# Nanobody mutations at a loop-and-helix surface of a phage NlpC/P60 protein

The surface this nanobody covers lies toward the C-terminal end of an NlpC/P60 domain-containing protein from Caudoviricetes. It is built from loops, a bit of strand and a helix, and it mixes hydrophobic side chains with charged ones. All structures here are computed, and every effect on binding comes from a calculation rather than an experiment.

Target sequence: MLSTFSNPLTSRQRAQIRGYAEAAFPSEACGFVLTDGAVVECANTSTVPDQFVISAADTAKYLDDAVASWHSHDDYAALSFADVNASKALNLPYAVWNCASTEIFYYDPRQSAGLLNRPWMYGGYDCYAAVRDWYFQQMGIEMGDYERLYEGEWKQRGFTHFETNFAKEGFVQIPKTAPLERGDVLLFRIRNQYTCNHVAVVENPDANQIYQHLFDRLSGVMPYSGYFRDNTYMVVRREG

Starting nanobody (112 residues): EVQLVESGGGLVQAGGSLRLSCVASGITYSLDFVAWYRQPPGNERDWVATIWSGETDYADSVKGRFTVSRDNAKNTLYLQMNSLEPEDTATYYCWDYDENIWGQGTLVTVSS

The two are predicted to dock like this:
């Protein structure tokens, strides 16, 4: 049974972040959520519009006690690729208040984050991360994280070097006509492209179900039929 | 409760045309990733055409003859089928990705 992604912030914490974001608008607000549940605001020392910088002094003061970093965006729905990379580098969840949508988005860079209903975040919660984290949670296998390539062009040029990356993780190609097994990975060329730009994992072969994270969608389980069956160019299976 | 209902099927002579409709009810979002499928008698359901974020795609067997479109104000997906062939005889279904639901189908019969 797959776990459901959830934003762990309480309603009170979300309201505090919203209050700080609204008071700073149109500038970005930022800060930390601490282990005791406190939401702290830090001065945004950025000299660049639509960015945030937390000082070294505030980072030193709060980071060891932080369970998340938070900031606000004026015009964008979710974490940027830069936000995702910063969260990964710190191994620290990020929360973003989006002033335009009036929503808060949450990204946990750890592989234990819930698998169902993840919001799409290029480089963070995406098709590869879904398969990687599924393997961690369902099989106890820790797969590597690989650089995402071609931001802005990945649908046409490919998302990452999937064939090479899965080979490094112990997967080998199997015939597309072979019976599927739980844990088989499906490599797709969506929108009639020549390069692999999407992947999914077989969740329940008897029910013909796959787990995937399609771009601009919540992650989830769906039938392996129709469009995705027709656009599968390779199936790989892990030996081990 | 979301439902998809197809209509517009019927009997048509080879070389003729039909326009199928699929009306979505009970949805709280715009149709974004939707498709037409067909099931020929005694066969598996085959993909026909897709609209996904405004981009269209077609199975090779129908390219140039079928056009998929949608009207989001009416929550309706269309399939314009021209130059119909007996091999196009099938029950036609619409599918919505976001609810993972199918319509009940509409029968198209193409006579020679």
């Amino acid at each position: 049974m797959l776990s459901t992604f959830s934003n762990p912030l309480t309603s009170r914490q979300r309201a505090q972040i919203r209050g700080y974001a609204e008071a700073a608008f149109p500038s970005e607000a930022c800060g930390f959520v601490l282990t005791d549940g406190a939401v702290v605001e830090c001065a945004n020392t950025s000299t660049v519009p639509d960015q945030f910088v937390i000082s070294a002094a505030d980072t030193a003061k709060y980071l060891d006690d932080a369970v998340a970093s938070w900031h606000s965006h004026d015009d964008y729905a979710a974490l940027s690729f830069a936000d995702v990379n910063a969260s990964k580098a710190l191994n620290l969840p990020y929360a973003v208040w989006n002033c335009a949508s009036t929503e808060i988005f949450y990204y946990d860079p750890r592989q234990s984050a819930g698998l169902l209903n993840r919001p799409w975040m290029y480089g963070g919660y995406d098709c590869y991360a879904a398969v990687r984290d599924w393997y961690f949670q369902q099989m106890g296998i820790e797969m590597g994280d690989y650089e995402r390539l071609y931001e802005g062009e990945w649908k046409q040029r490919g998302f990452t070097h999937f064939e090479t990356n899965f080979a490094k993780e112990g997967f080998v190609q199997i015939p597309k006509t072979a019976p599927l097994e739980r844990g088989d990975v499906l490599l797709f060329r969506i929108r009639n492209q020549y390069t692999c730009n999407h992947v999914a994992v077989v969740e329940n072969p008897d029910a013909n179900q796959i787990y995937q994270h399609l771009f601009d969608r919540l992650s989830g389980v769906m039938p392996y039929s129709g469009y995705f069956r027709d656009n599968t160019y390779m199936v790989v299976r892990r030996e081990g | 409760e979301v439902q998809l209902v197809e209509s517009g099927g019927g009997l048509v002579q080879a070389g003729g045309s039909l326009r199928l409709s699929c009306v979505a009810s009970g949805i709280t979002y715009s149709l974004d990733f939707v498709a037409w499928y067909r099931q020929p008698p005694g066969n598996e359901r085959d993909w026909v055409a897709t609209i996904w974020s405004g981009e269209t795609d077609y199975a090779d067997s129908v390219k140039g003859r079928f056009t998929v479109s949608r009207d989001n104000a009416k929550n309706t997906l269309y399939l314009q089928m021209n130059s119909l062939e007996p091999e196009d005889t099938a029950t036609y279904y619409c599918w919505d990705y976001d609810e993972n639901i199918w319509g009940q189908g509409t029968l198209v019969t193409v006579s020679s």

Numbering runs sequentially along each chain, with no antibody scheme applied. Each variant is made from the best design so far and compared with it. At first that is the starting nanobody, which has no reliably modelled position on the target.

## Tryptophan in place of Glu55

Tryptophan in place of the binder's Glu55, in CDR2, leaves it about as sticky toward the target as before, by prediction. A large aromatic ring replaces an acid, but neither version docks convincingly, so there are no contacts to compare. Glu55 stays.

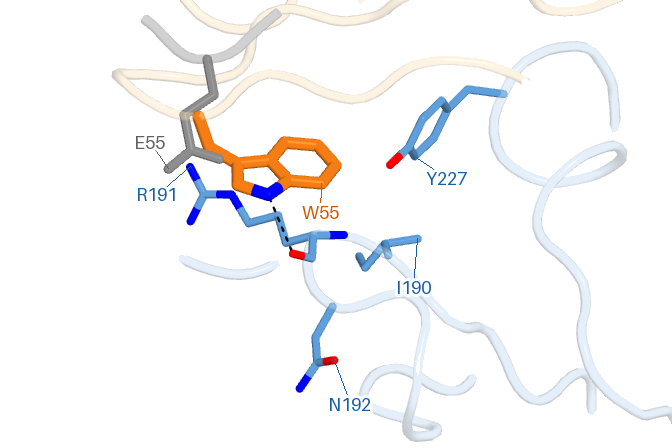
Tryptophan in place of Glu55 near target Ile190, Arg191, Asn192 and Tyr227, with the old side chain gray, the new one orange and target residues blue. Each close-up shows one of several predicted models, with close polar atoms joined by dashes; the description keeps to bonds found in a majority of the models.

## Glutamate in place of Asp98

Glutamate in place of Asp98, in CDR3, lowers predicted affinity. The charge is the same and the side chain is one methylene longer. With both placements uncertain, the cause is unclear, and Asp98 stays.

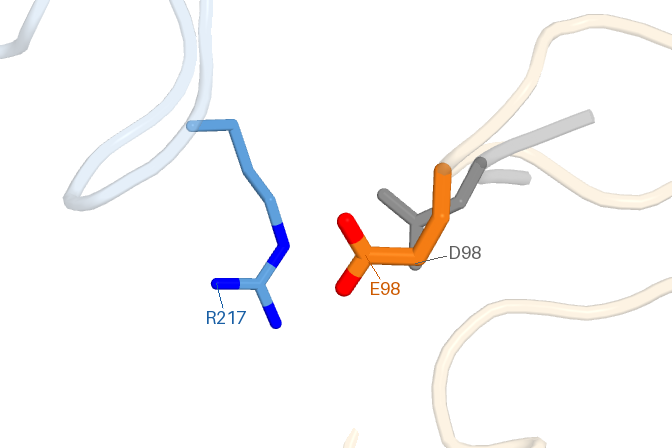
Glutamate in place of Asp98, with target Arg217.

## Asparagine in place of Asp57, leucine in place of Tyr97

Asparagine in place of Asp57 (CDR2), together with leucine in place of Tyr97 (CDR3), weakens computed affinity. The pair removes a charge and an aromatic ring, but there is no trustworthy complex to show which matters. Both mutations are dropped.

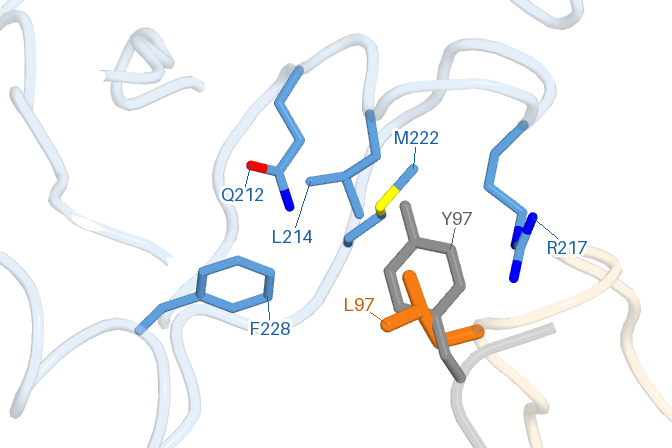
Leucine in place of Tyr97, with target Gln212, Leu214, Arg217, Met222 and Phe228.

## Histidine in place of Ser53, glutamate in place of Asp57

Histidine in place of Ser53 plus glutamate in place of Asp57 is predicted to be unfavorable for binding. Both CDR2 side chains grow, though the docking is again too uncertain to explain the loss. The starting nanobody remains the baseline.

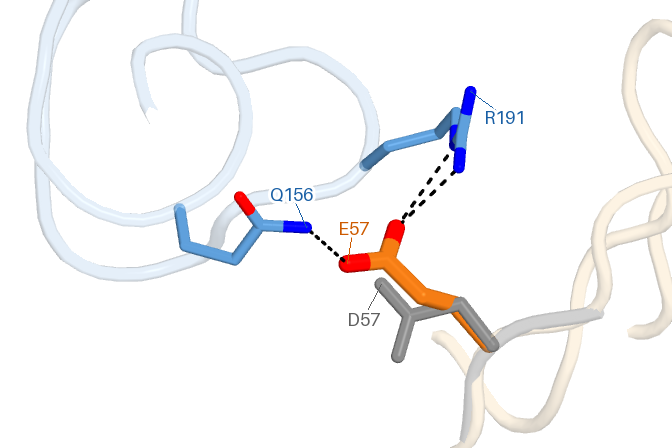
Glutamate in place of Asp57, with target Gln156 and Arg191 and the old binder laid onto the new pose.

## Phenylalanine in place of Tyr29, glycine in place of Asp32

With phenylalanine in place of Tyr29 and glycine in place of Asp32, both in CDR1, the predicted advantage goes to the variant. The binder now settles into a credible position, yet Phe29 makes no consistent contact and Gly32 only grazes the target's Arg217.

Those contacts don't explain the gain. An indirect effect on loop shape is possible, and this variant can't separate the two mutations. Both carry forward.

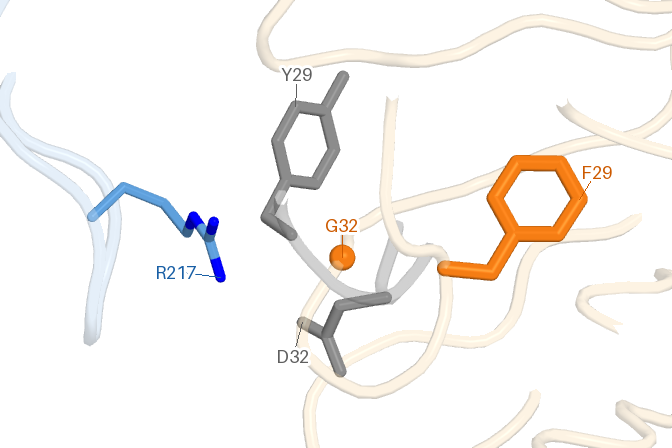
Glycine in place of Asp32 and phenylalanine in place of Tyr29, with target Arg217.

## Aspartate in place of Tyr97

Aspartate in place of Tyr97 makes the modelled binder far less sticky. Tyr97 lies against the target's Leu214, Arg217, Met222 and Phe228 and hydrogen-bonds to its Gln212. With aspartate, the defined binding position is lost.

The likely reason is that this largely hydrophobic patch needs a broad side chain to cover it. A short carboxylate covers little and is costly to take out of water. Tyr97 stays.

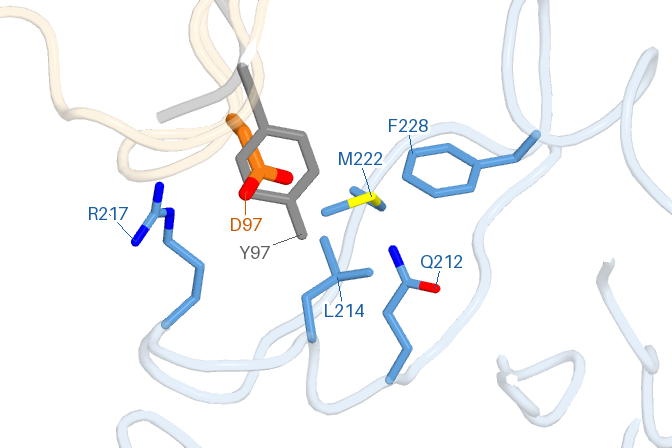
Aspartate in place of Tyr97, with target Gln212, Leu214, Arg217, Met222 and Phe228.

## Isoleucine in place of Asn100

Isoleucine in place of Asn100, in CDR3, sharply lowers predicted affinity. Asn100 rests against the target's Pro223, and the variant no longer docks reliably. That contact hardly accounts for so large a loss. Perhaps a beta-branched residue disfavors a loop shape that asparagine allows. Asn100 is kept.

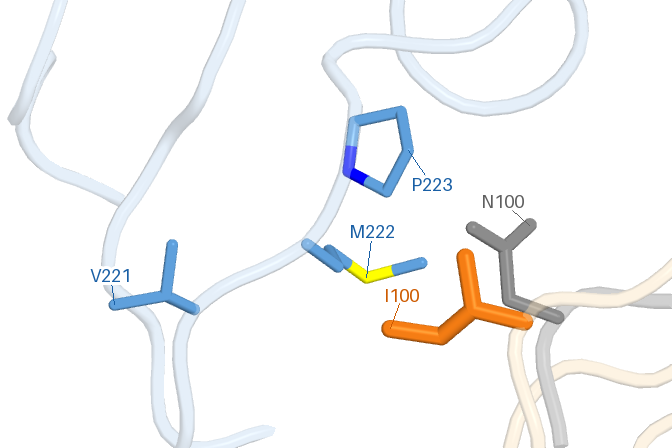
Isoleucine in place of Asn100, with target Val221, Met222 and Pro223.

## Tyrosine in place of Trp52

Tyrosine in place of Trp52, in CDR2, improves computed affinity. Tryptophan sits against the target's Ile190, Arg191, Leu214 and Phe215. Tyrosine keeps the first three, reaches Arg217 and hydrogen-bonds to the backbone of Phe215, while the binder's Ser53 moves against Phe215.

Some polar contacts disappear: the hydrogen bonds from binder Ser53 to target Asp216 and from binder Tyr97 to target Gln212, and the salt bridge from binder Glu55 to target Arg191. A smaller ring with a well-placed hydroxyl apparently outweighs them. This becomes the best design so far.

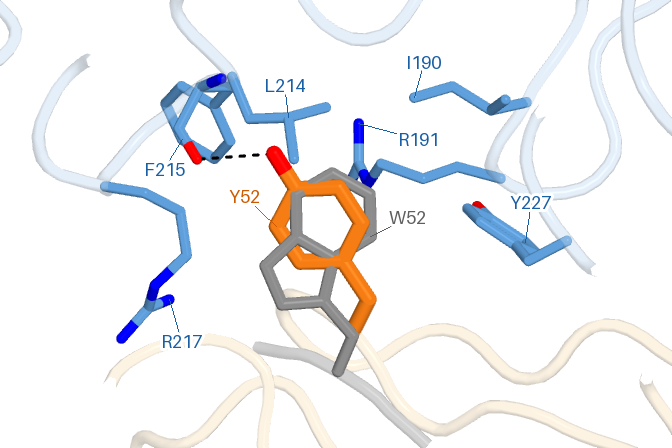
Tyrosine in place of Trp52, with target Ile190, Arg191, Leu214, Phe215, Arg217 and Tyr227.

## Glutamate in place of Tyr52

Glutamate in place of Tyr52 is predicted to be strongly unfavorable for binding. An acid might seem a good partner for the target's Arg191 and Arg217, but the model can no longer place the binder with confidence. The site probably needs a ring against Ile190, Leu214 and the arginine side chains, which both tryptophan and tyrosine provide. Tyr52 stays.

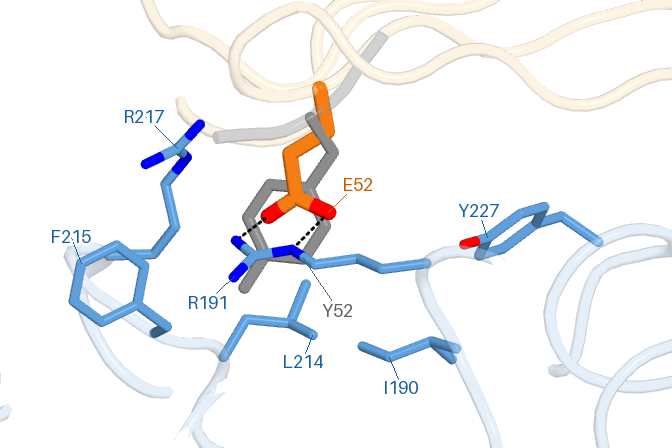
Glutamate in place of Tyr52, with target Ile190, Arg191, Leu214, Phe215, Arg217 and Tyr227.

## Aspartate in place of Glu55, leucine in place of Tyr97

With aspartate in place of Glu55 and leucine in place of Tyr97, the best design so far holds a large predicted advantage. Glu55 leans on the target's Arg191 and Tyr97 covers its Leu214, Arg217, Met222 and Phe228, whereas the variant has no dependable placement.

Every variant lacking Tyr97 has lost ground, which suggests that hydrophobicity alone can't replace the ring. Leucine is never tested alone, though, so the shorter acid at 55 may share the blame. Neither is kept.

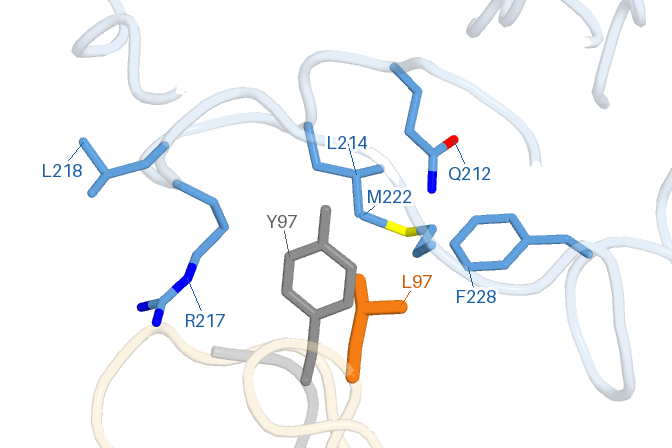
Leucine in place of Tyr97, with target Gln212, Leu214, Arg217, Leu218, Met222 and Phe228.

## Tyrosine in place of Phe33, phenylalanine in place of Tyr52

Tyrosine in place of Phe33 (CDR1), with phenylalanine in place of Tyr52, leaves the binder much less sticky in the model, and its docking becomes uncertain. Phe33 nestles against the target's Leu214, Tyr227 and Phe228, where an added hydroxyl may be hard to accommodate. Phenylalanine at 52 lacks the hydroxyl that can bond to the target's Phe215 backbone. Either could be responsible, and both are discarded.

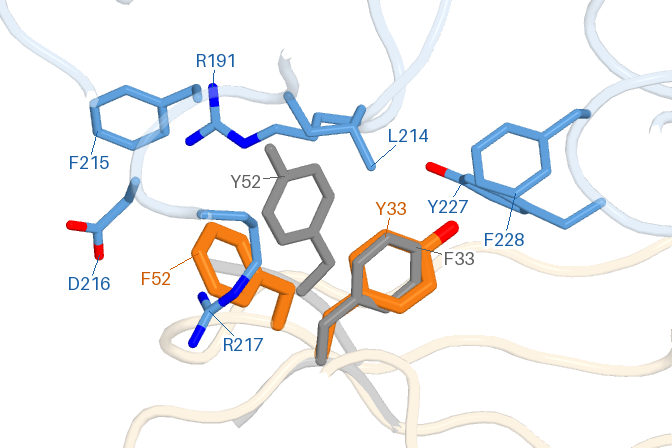
Tyrosine in place of Phe33 and phenylalanine in place of Tyr52, with the variant laid onto the earlier design's pose beside target Arg191, Leu214, Phe215, Asp216, Arg217, Tyr227 and Phe228.

## Aspartate in place of Ser53

Aspartate in place of Ser53 greatly lowers expected affinity. Serine fits against the target's Phe215, and aspartate leaves no convincing complex. The spot may be too tight for a larger residue, and a negative charge near the target's Asp216 could add to the cost. Ser53 stays.

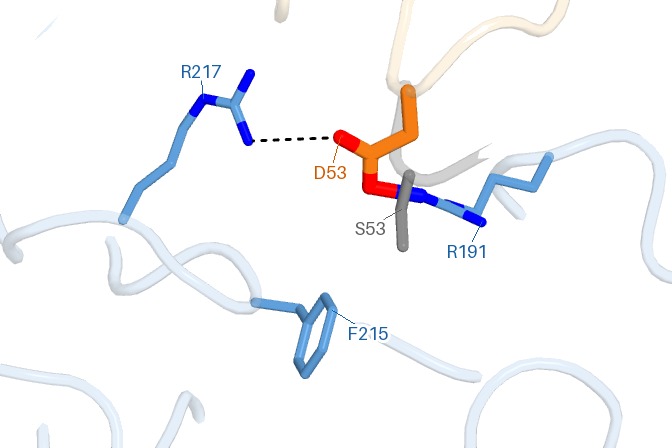
Aspartate in place of Ser53, with target Arg191, Phe215 and Arg217.

## Aspartate in place of Gly32

Aspartate in place of Gly32, which restores the starting residue, improves predicted affinity. Where glycine only brushes the target's Arg217, aspartate forms a salt bridge with it, apparently enough to offset the like charge of nearby target Asp216.

Elsewhere, binder Trp47 gains contact with target Asn231 and binder Asp57 with target Ile190. The backbone of Tyr52 gains a hydrogen bond to target Arg191, while Phe33 loses touch with target Leu214. Glycine is evidently unnecessary once Phe29 and Tyr52 are present, and Asp32 carries forward.

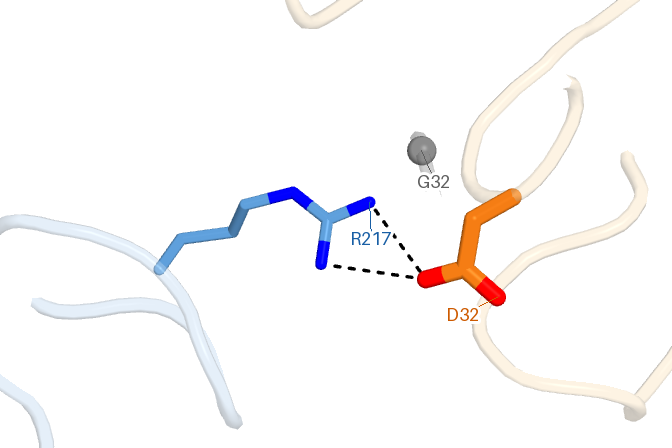
Aspartate in place of Gly32, with target Arg217.

## Asparagine in place of Ser53

Asparagine in place of Ser53 is very unfavorable for modelled binding. Serine touches the target's Phe215 and hydrogen-bonds through its backbone to Arg191. Asparagine trades these for a hydrogen bond to target Arg217, and the binder also loses Asp32's salt bridge and Tyr52's packing against Phe215.

Since a neutral residue fares badly too, size looks like the shared problem at 53. Serine is kept.

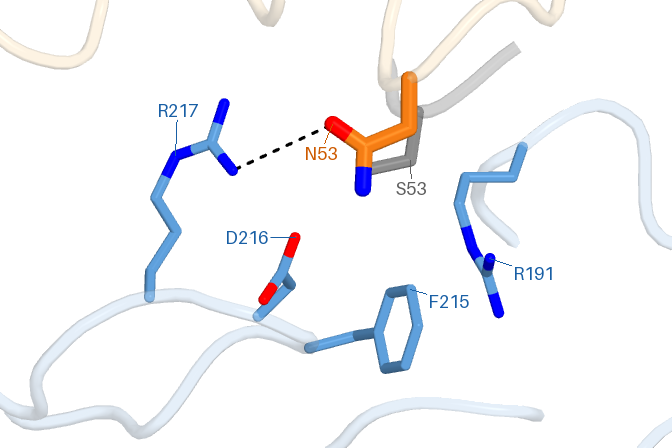
Asparagine in place of Ser53, with target Arg191, Phe215, Asp216 and Arg217.

## Glutamate in place of Asp32, tyrosine in place of Ser53

With glutamate in place of Asp32 and tyrosine in place of Ser53, the prediction favors the best design so far by a wide margin. Asp32's salt bridge to target Arg217 and Ser53's contacts with target Arg191 and Phe215 give way to an uncertain placement. Crowding at 53 would fit the other variants there, but the longer acid at 32 may also contribute. Both are dropped.

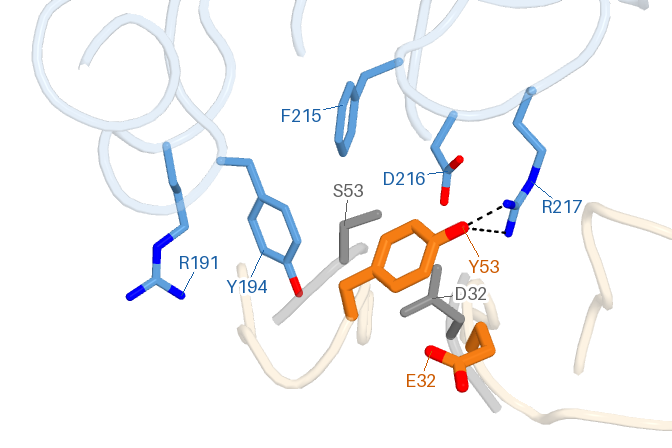
Tyrosine in place of Ser53 and glutamate in place of Asp32, with target Arg191, Tyr194, Phe215, Asp216 and Arg217.

## The best design and what the target wants

The best design overall has phenylalanine in place of Tyr29 and tyrosine in place of Trp52, with Asp32 restored. It is predicted to bind far better than the start, through a confidently modelled interface.

Final sequence: EVQLVESGGGLVQAGGSLRLSCVASGITFSLDFVAWYRQPPGNERDWVATIYSGETDYADSVKGRFTVSRDNAKNTLYLQMNSLEPEDTATYYCWDYDENIWGQGTLVTVSS

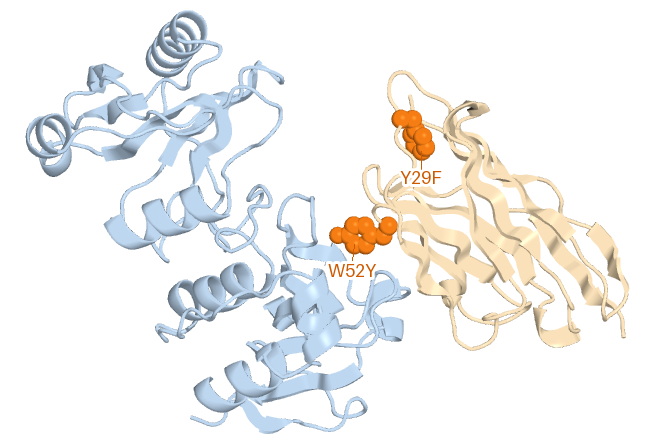
The whole final complex, with the target pale blue, the binder pale orange and the side chains that differ from the start as orange spheres.

The predictions favor an aromatic core on the binder. Tyr52 covers the target's Ile190, Arg191, Leu214 and Phe215 and bonds to its backbone. Tyr97 covers Leu214, Arg217 and Met222, and Phe33 meets Arg217, Tyr227 and Phe228. The binder's framework residues Tyr37 and Trp47, never varied here, lie against the target's helix.

Around that core, the models favor short acids. The binder's Asp32 and Asp98 form salt bridges with target Arg217, and its Asp57 hydrogen-bonds to target Tyr227 and the backbone of Arg191 and Asn192. They also favor a small serine at 53 and retaining Asn100, while Phe29 comes along without a direct role in contact.

What the predictions disfavor is an acid replacing the ring at 52 or 97, a larger side chain at 53, isoleucine at 100, and even the modest lengthening of Asp98 to glutamate.